The target is an OmpA-like peptidoglycan-associated outer membrane protein from Streptomyces.

Target sequence: MTHELQAEVLFSRDSARLGGSARSRIASIAREIEQRAATRVRVAGFTDDLGSSTHGDVLSKQRADAVRDVLASELRPTAITVESRGFGERHPVASNATEAGRMKNRRVEISFT

Starting antibody Fv, with heavy (HC) and light (LC) chains each numbered sequentially: VH: QVQLVQSGAEVKKPGASVKVSCKGSGYTYIYSIMHWVRQAPGQRLEWIGEIRPKTRKTKYNQKFKGRVTLTVDISASTAYMELSSLRSEDTAVYYCARDDGGGELDIWGQGTLVTVSS VL: DVVMTQSPLSLPVTPGEPASISCRSSQSLLFSENLSALNWYLQKPGQSPQLLIYGASYRASGVPDRFSGSGSGTDFTLKISRVEAEDVGVYYCMQSDEKPYTFGQGTKVEIK

Computed backbone of the complex, before any changes:
């Protein structure tokens, strides 16, 4: 199961700070994780190709970590492992040539099994 | 230009320890993960572990639990791998490799041959 | 540990001809729905490994477009559309989904 969350819904521009509605959305996913008795949770952060590759690597990791921290605080079972990774501008899911594509690439993916 | 430069070859006796260094340059050191991988003669590559320079957090392949220690000196942009209680089967080329966060080892050091013989 | 199995283990090729290498994992490598944590490396004679393909299908910087990767989940393929003399060496797949990261046995590509 994978939830794809757009960066502009979760964070301020160029930031890894989560808003209140973003935290509620992530808490809802945590309840789903528990309901499905998942044991492995993975959080992947991504950027578009604008700016430096180094900046994208740092920001994507920070964003993935922020989402991971909320998930970890909401999850009760200690047997659930939560891993986060930042992938920067690598692994685009849409063209970076258009703003619409860049918006799709600026995302966090929450996967659990 | 991104580079990883490792220390030179080592010859050790069984029971000894070895410490291999890996100096990085051409990138912002604290934002990358440093991995260690070895290759015994004629064998496949084998992941040893990783260290995150910013937090010094480590993860190890359980095969080496208790025998491997990974450290960093951030001011020198240098990572170290120490392997203790050496055996002949530890004879291998040891590599350091850089990861920008996804497990994709994009830059590798030149390798350090460690020979363990009586 | 995730077991990575390559086929063939030895691949003699004629220059200019295509080559294909298979890699299979003992479990799915989907880190997320859109991301297979499968990487391909080439180790040329006397050299350290170099990254060719990441995420199953993305070419690393500087890698010629004659190299392509495909597959998802457990079954992956590296293709060389036209083998050149400089492509000789041992090709490894590696999974980076779970630690310890694990490599395939290697496929030795050599000119016949």
């Amino acid at each position: 199961m994978t939830h794809e969350l757009q960066a502009e819904v979760l964070f301020s521009r160029d930031s890894a700070r989560l808003g209140g509605s973003a935290r509620s959305r992530i808490a809802s996913i945590a309840r789903e994780i528990e309901q499905r008795a998942a044991t492995r949770v993975r959080v992947a952060g991504f950027t578009d190709d604008l700016g430096s590759s180094t900046h994208g690597d740092v920001l994507s990791k920070q964003r993935a970590d922020a989402v991971r921290d909320v998930l970890a605080s909401e999850l009760r079972p200690t047997a659930i492992t939560v891993e986060s990774r930042g992938f920067g501008e690598r692994h685009p899911v849409a063209s970076n040539a258009t703003e619409a594509g860049r918006m799709k690439n600026r995302r966090v993916e929450i996967s659990f099994t | 230009q991104v580079q990883l430069v490792q220390s030179g070859a080592e010859v050790k006796k069984p029971g000894a320890s070895v410490k291999v260094s890996c100096k990085g340059s051409g990138y912002t050191y604290i934002y990358s993960i440093m991995h260690w991988v070895r290759q015994a003669p004629g064998q496949r590559l084998e992941w040893i572990g990783e260290i995150r320079p910013k937090t010094r957090k480590t993860k190890y392949n359980q095969k080496f639990k208790g025998r491997v220690t990974l450290t960093v000196d951030i001011s020198a942009s240098t990572a170290y791998m120490e392997l203790s209680s050496l055996r002949s089967e530890d004879t291998a080329v040891y590599y350091c490799a850089r990861d920008d966060g996804g497990g994709e080892l994009d830059i590798w050091g030149q390798g350090t041959l460690v020979t363990v013989s009586s | 540990d995730v077991v990575m199995t390559q086929s063939p283990l030895s691949l003699p090729v004629t220059p200019g001809e295509p080559a294909s290498i298979s890699c299979r994992s003992s479990q799915s490598l989907l880190f997320s729905e859109n991301l297979s944590a499968l990487n391909w490396y080439l180790q040329k004679p006397g050299q350290s490994p170099q990254l060719l393909i990441y995420g199953a299908s993305y070419r690393a910087s500087g890698v010629p477009d004659r190299f392509s990767g495909s597959g998802s989940g457990t079954d992956f393929t590296l293709k060389i559309s036209r083998v050149e003399a400089e492509d000789v060496g041992v090709y490894y797949c590696m999974q980076s989904d779970e630690k310890p990261y694990t490599f395939g046995q290697g496929t030795k590509v050599e000119i016949k």

However plausible they look, the structures and binding effects described here are all computed predictions, not measurements.

## Mutant 1: LC 27

Problem: What follows from changing Q to D at position 27 in LC CDR1?

Solution: The mutant ranks far worse than the starting design, which remains the template, meaning the best design so far. LC Q27 only grazes target R40, and the shorter aspartate holds no steady contact despite its complementary charge. So small a contact change does not explain the size of the loss.

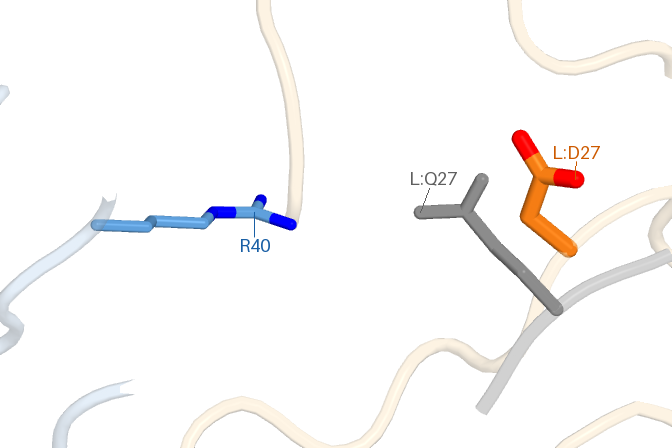
Q to D at LC position 27, with the old side chain gray, the new one orange and target R40 blue. Dashes in these pictures mark polar contacts in a single prediction; some don't hold up in repeat predictions, and the text doesn't count them.

## Mutant 2: LC 35

Problem: How does L to V at position 35 in LC CDR1 fare?

Solution: Predicted affinity rises, and this mutant becomes the template. Like leucine, valine rests against target F46, F87 and H91, while neighbouring LC N34 gains packing with target E109. A smaller hydrophobic side chain may let the loop settle more snugly on this aromatic patch.

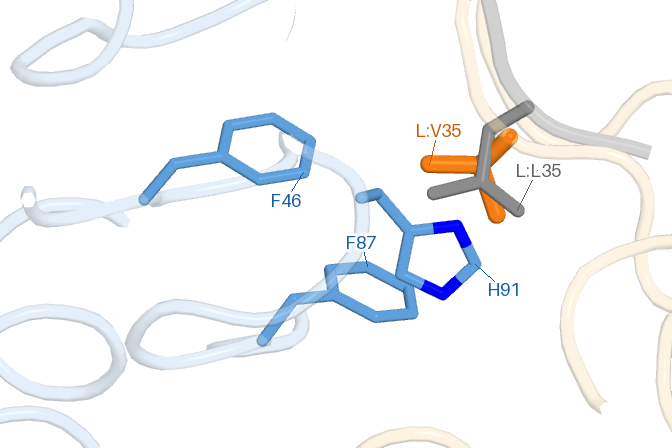
L to V at LC position 35, with target F46, F87 and H91.

## Mutant 3: HC 104 and LC 98

Problem: What if both CDR3 loops change, with E to D at HC position 104 and E to D at LC position 98?

Solution: The pair ranks lower and is dropped. Aspartate keeps the charge but has less reach. HC D104 retains the salt bridge to target R90 but loses the hydrogen bond to target H91. LC D98 gives up the bridge to target R40 and merely brushes target R42. Either replacement could be responsible.

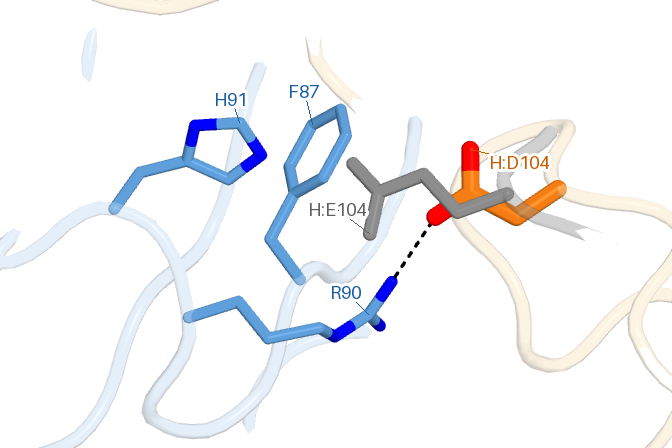
E to D at HC position 104, with target F87, R90 and H91.

## Mutant 4: LC 99

Problem: What does K to R at position 99 in LC CDR3 do?

Solution: It brings a predicted gain and joins the template. Lysine has no stable partner on the target, whereas arginine forms a salt bridge with target E83. Its longer reach and broad charged tip probably allow this pairing, which appears to outweigh repulsion from nearby target R85.

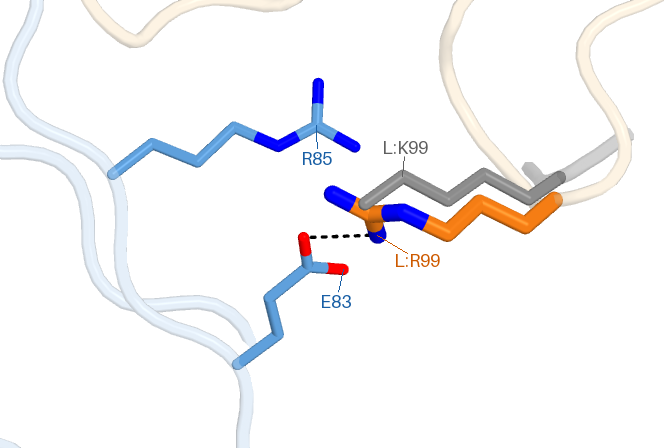
K to R at LC position 99, with target E83 and R85.

## Mutant 5: HC 28 and LC 99

Problem: How does T to S at position 28 in HC CDR1 combine with R to Y at LC position 99?

Solution: The combination ranks worse, so the template stands. HC residue 28 skims target T54 in either form. Uncharged LC Y99 cannot keep the salt bridge to target E83, and a backbone hydrogen bond between LC D97 and target R85 also disappears. The LC replacement is the likelier cause, though it is not tested alone.

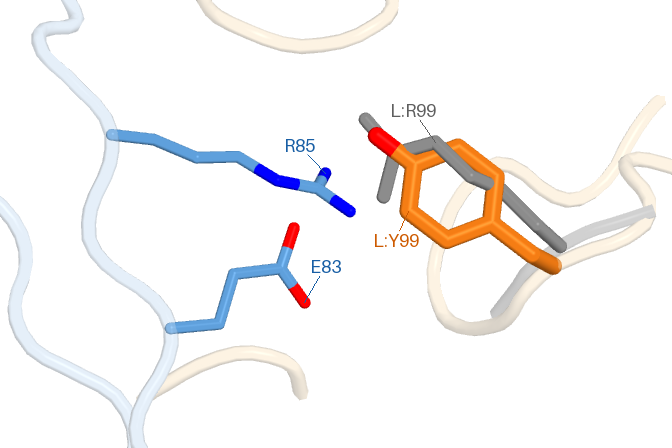
R to Y at LC position 99, with target E83 and R85.

## Mutant 6: LC 58

Problem: What is the effect of Y to K at position 58 in LC CDR2?

Solution: It is predicted to be neutral and is not kept. Tyrosine lies against target H91 and P92 and hydrogen-bonds to the P92 backbone. Lysine instead lies along target R90 and H91, which perhaps compensates, although HC D100 also loses its packing with target D57.

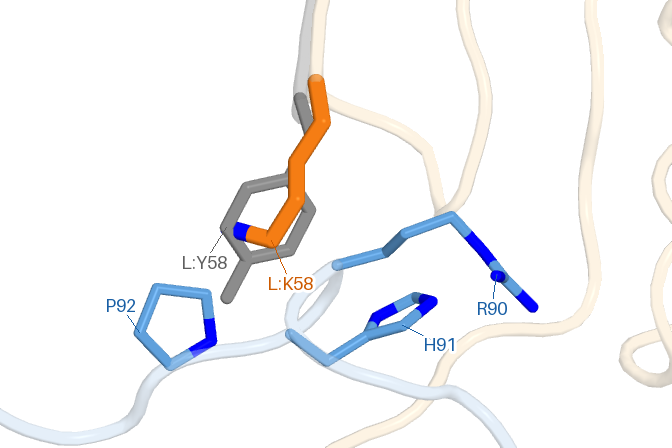
Y to K at LC position 58, with target R90, H91 and P92.

## Mutant 7: LC 31

Problem: Where does F to L at position 31 in LC CDR1 rank?

Solution: It ranks far lower, leaving the template unchanged. The phenylalanine ring nestles among target R42, A44, E83, R85 and F87. The leucine mutant cannot be placed reliably on the target, so its contacts are unknown. Presumably a broad, flat ring fills this site in a way leucine cannot.

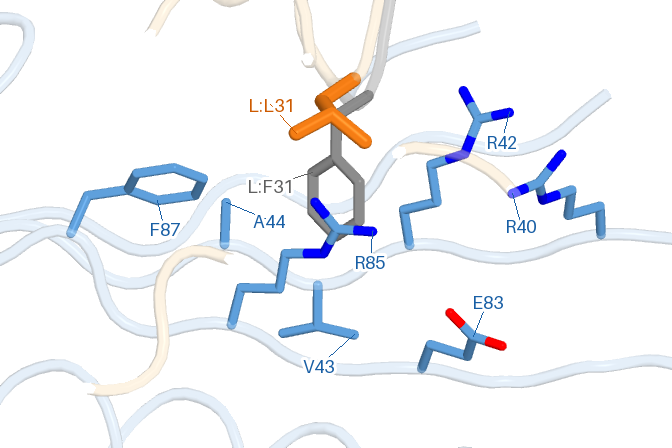
F to L at LC position 31, with target residues including R42, A44, E83, R85 and F87.

## Mutant 8: HC 52 and LC 101

Problem: What comes of R to I at position 52 in HC CDR2, plus Y to F at position 101 in LC CDR3?

Solution: The ranking hardly moves, and neither is adopted. Isoleucine removes a positive charge near target K61 but makes no lasting contact, while phenylalanine loses the tyrosine's faint touch on target R85. Both effects may be small, or they may cancel.

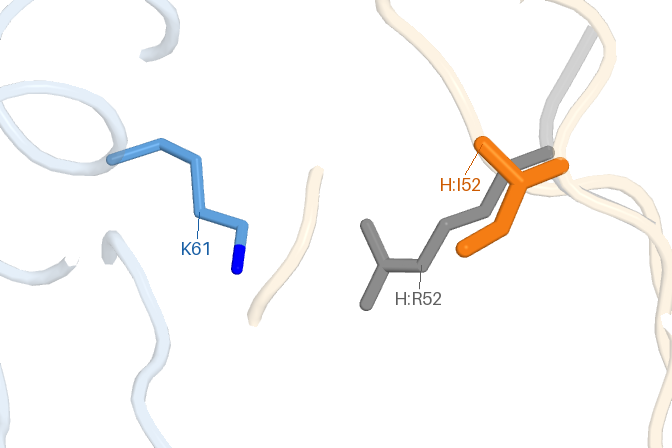
R to I at HC position 52, with target K61.

## Mutant 9: LC 34

Problem: How does the design respond to N to Y at position 34 in LC CDR1?

Solution: Predicted affinity falls sharply, so asparagine stays. Both residues pack against target V93 and E109, but only asparagine makes side-chain and backbone hydrogen bonds with E109. Backbone hydrogen bonds linking LC E33 to target S111 and LC D97 to target R85 also vanish, suggesting that the bulky ring shifts the LC loops.

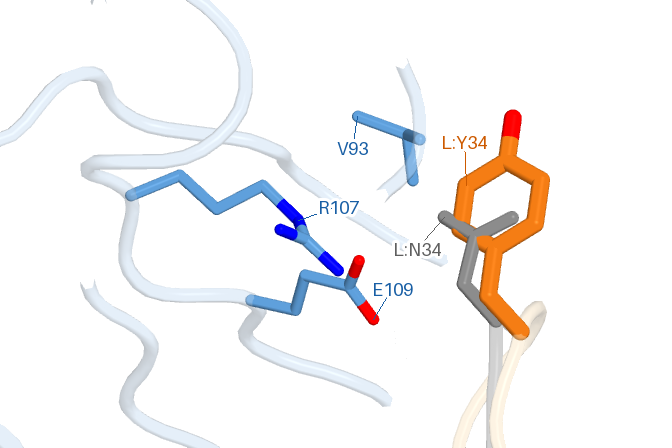
N to Y at LC position 34, with target V93, R107 and E109.

## Mutant 10: LC 32 and LC 99

Problem: What happens with S to L at position 32 in LC CDR1 and R to L at LC position 99?

Solution: The predicted loss is large, and both are discarded. LC L32 trades a hydrogen bond with target E109 for packing against target A44 and S111, and LC L99 forfeits the salt bridge to target E83. LC F31 gains a backbone hydrogen bond, but LC E33 and N34 lose such bonds, and LC D97 no longer bridges to target R40. Packing seems a poor substitute for these polar links, though the two effects cannot be separated.

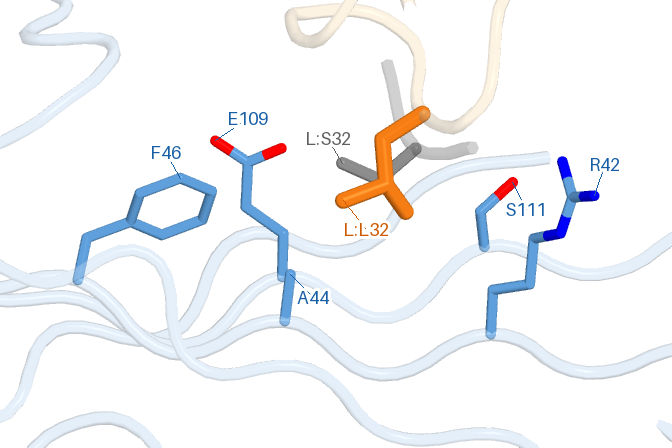
S to L at LC position 32, with target R42, A44, F46, E109 and S111.

## Mutant 11: HC 29 and HC 100

Problem: How do Y to F at position 29 in HC CDR1 and D to R at position 100 in HC CDR3 fare together?

Solution: The mutant ranks higher, and both enter the template. HC residue 29 has no steady target contact either way. At HC position 100, aspartate sits against like-charged target D57, whereas arginine forms a salt bridge with it and also packs against target R90, despite their shared charge. HC Y31 and LC S32 and E33 gain contacts too. Turning repulsion into attraction is a plausible explanation, but no mutant isolates it.

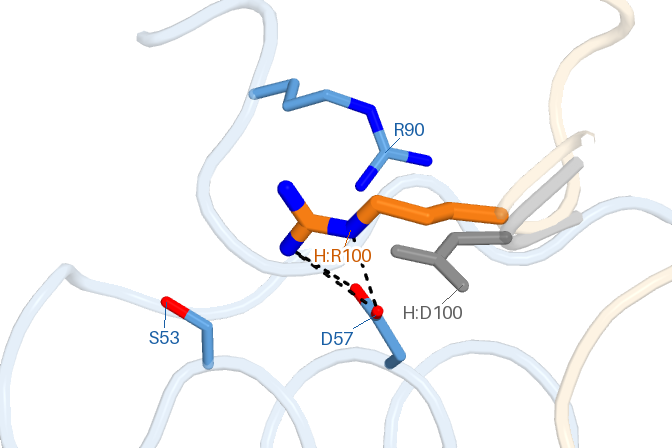
D to R at HC position 100, with target S53, D57 and R90.

## Mutant 12: HC 102 and HC 104

Problem: What results from G to W at position 102 and E to W at position 104, both in HC CDR3?

Solution: The pair is predicted to be strongly deleterious and is set aside. HC W102 exchanges a backbone hydrogen bond with target R85 for one to the target G86 backbone, and takes over packing against target D57 and R90 from HC R100. HC W104 meets target F87 but loses the glutamate's bonds to target R90 and H91. Crowding and lost polar pairing may both contribute.

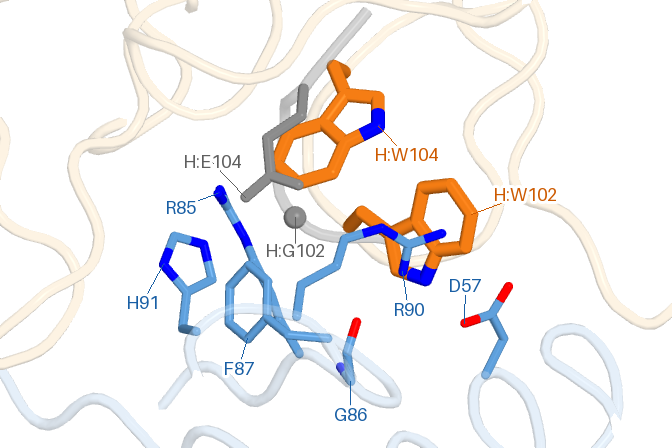
G to W at HC position 102 and E to W at HC position 104, with target D57, R85, G86, F87, R90 and H91.

## Mutant 13: HC 101 and LC 35

Problem: What about G to A at position 101 in HC CDR3, with V to N at LC position 35?

Solution: This mutant ranks much worse and is not retained. HC A101, like glycine, makes only glancing contact. LC N35 hydrogen-bonds to target H91 but abandons valine's packing against target F46, F87 and H91. A polar amide probably suits that patch poorly, although the alanine may share the blame.

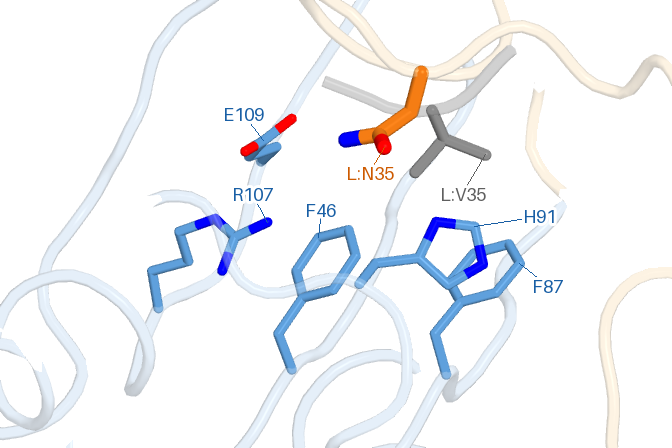
V to N at LC position 35, with target F46, F87, H91, R107 and E109.

## Mutant 14: HC 52 and LC 58

Problem: Where does the design stand with R to E at HC position 52 and Y to N at LC position 58?

Solution: It ranks about level with the template, which stays. HC E52 removes the like-charge pairing with target K61 but scarcely reaches it. LC N58 loses the tyrosine's packing and hydrogen bond and only grazes target H91. Both positions again look tolerant, though opposing effects could cancel.

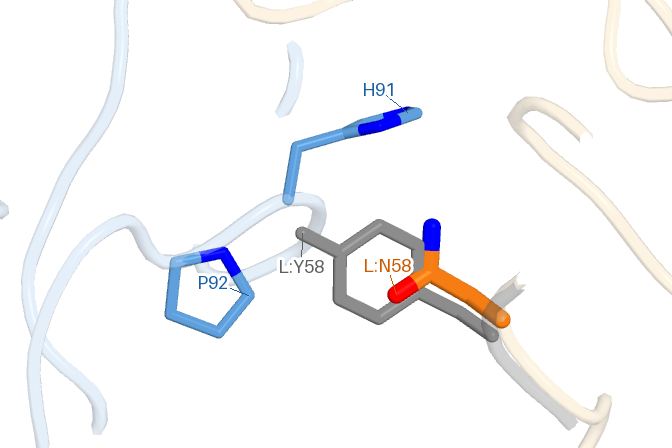
Y to N at LC position 58, with target H91 and P92.

## Mutant 15: HC 101

Problem: What does G to Y at HC position 101 change?

Solution: Predicted affinity stays about the same, and glycine remains. Where glycine hardly meets the target, tyrosine packs against target D57, K61 and G86, and its backbone hydrogen-bonds to that of G86. Its HC neighbours gain backbone hydrogen bonds too. However, HC R100 and LC S32 lose packing and LC D97 loses its bond to target R85, which may offset the additions.

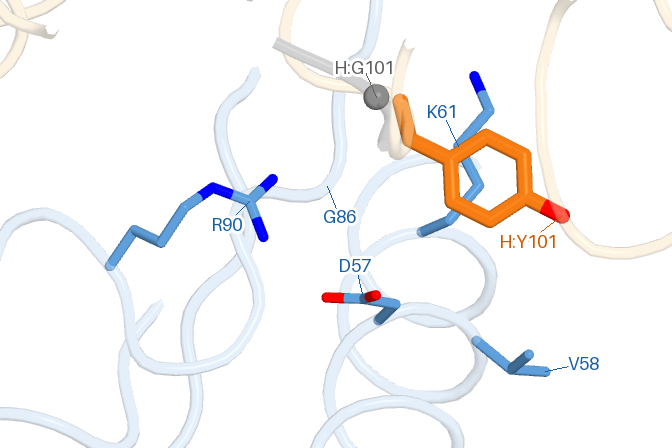
G to Y at HC position 101, with target D57, V58, K61, G86 and R90.

## What the predictions favor

Mutant 11 is the best design overall and ranks far better than the start. It carries L to V at LC position 35, K to R at LC position 99, Y to F at HC position 29 and D to R at HC position 100.

Final sequence: VH: QVQLVQSGAEVKKPGASVKVSCKGSGYTFIYSIMHWVRQAPGQRLEWIGEIRPKTRKTKYNQKFKGRVTLTVDISASTAYMELSSLRSEDTAVYYCARDRGGGELDIWGQGTLVTVSS VL: DVVMTQSPLSLPVTPGEPASISCRSSQSLLFSENVSALNWYLQKPGQSPQLLIYGASYRASGVPDRFSGSGSGTDFTLKISRVEAEDVGVYYCMQSDERPYTFGQGTKVEIK

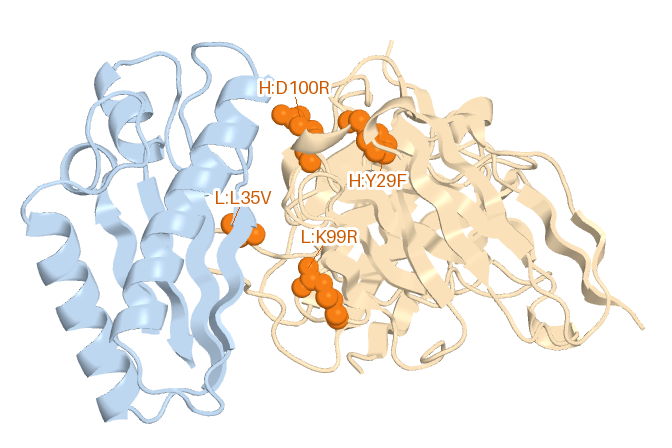
The final complex, with the target pale blue, the binder pale orange and side chains that differ from the start as orange spheres.

In LC CDR1, the predictions favor an aromatic ring at 31, compact hydrogen-bonding residues at 32 and 34 facing target E109, and a small hydrophobic residue at 35 against target F46, F87 and H91.

In the CDR3 loops, they favor complementary charges with enough reach: LC D97 and E98 for target R40, LC R99 for target E83, HC R100 for target D57 and HC E104 for target R90. Of these, only LC R99 is tested alone. HC 52, HC 101 and LC 58 appear more permissive.

The models argue against removing the ring at LC 31, adding one at LC 34 or placing aspartate at LC 27. Paired replacements also suggest avoiding shorter acids at the salt bridges, leucine in place of polar partners, an amide at LC 35 and tryptophans at HC 102 and 104. New contacts alone do not ensure a predicted gain, especially when they displace existing ones.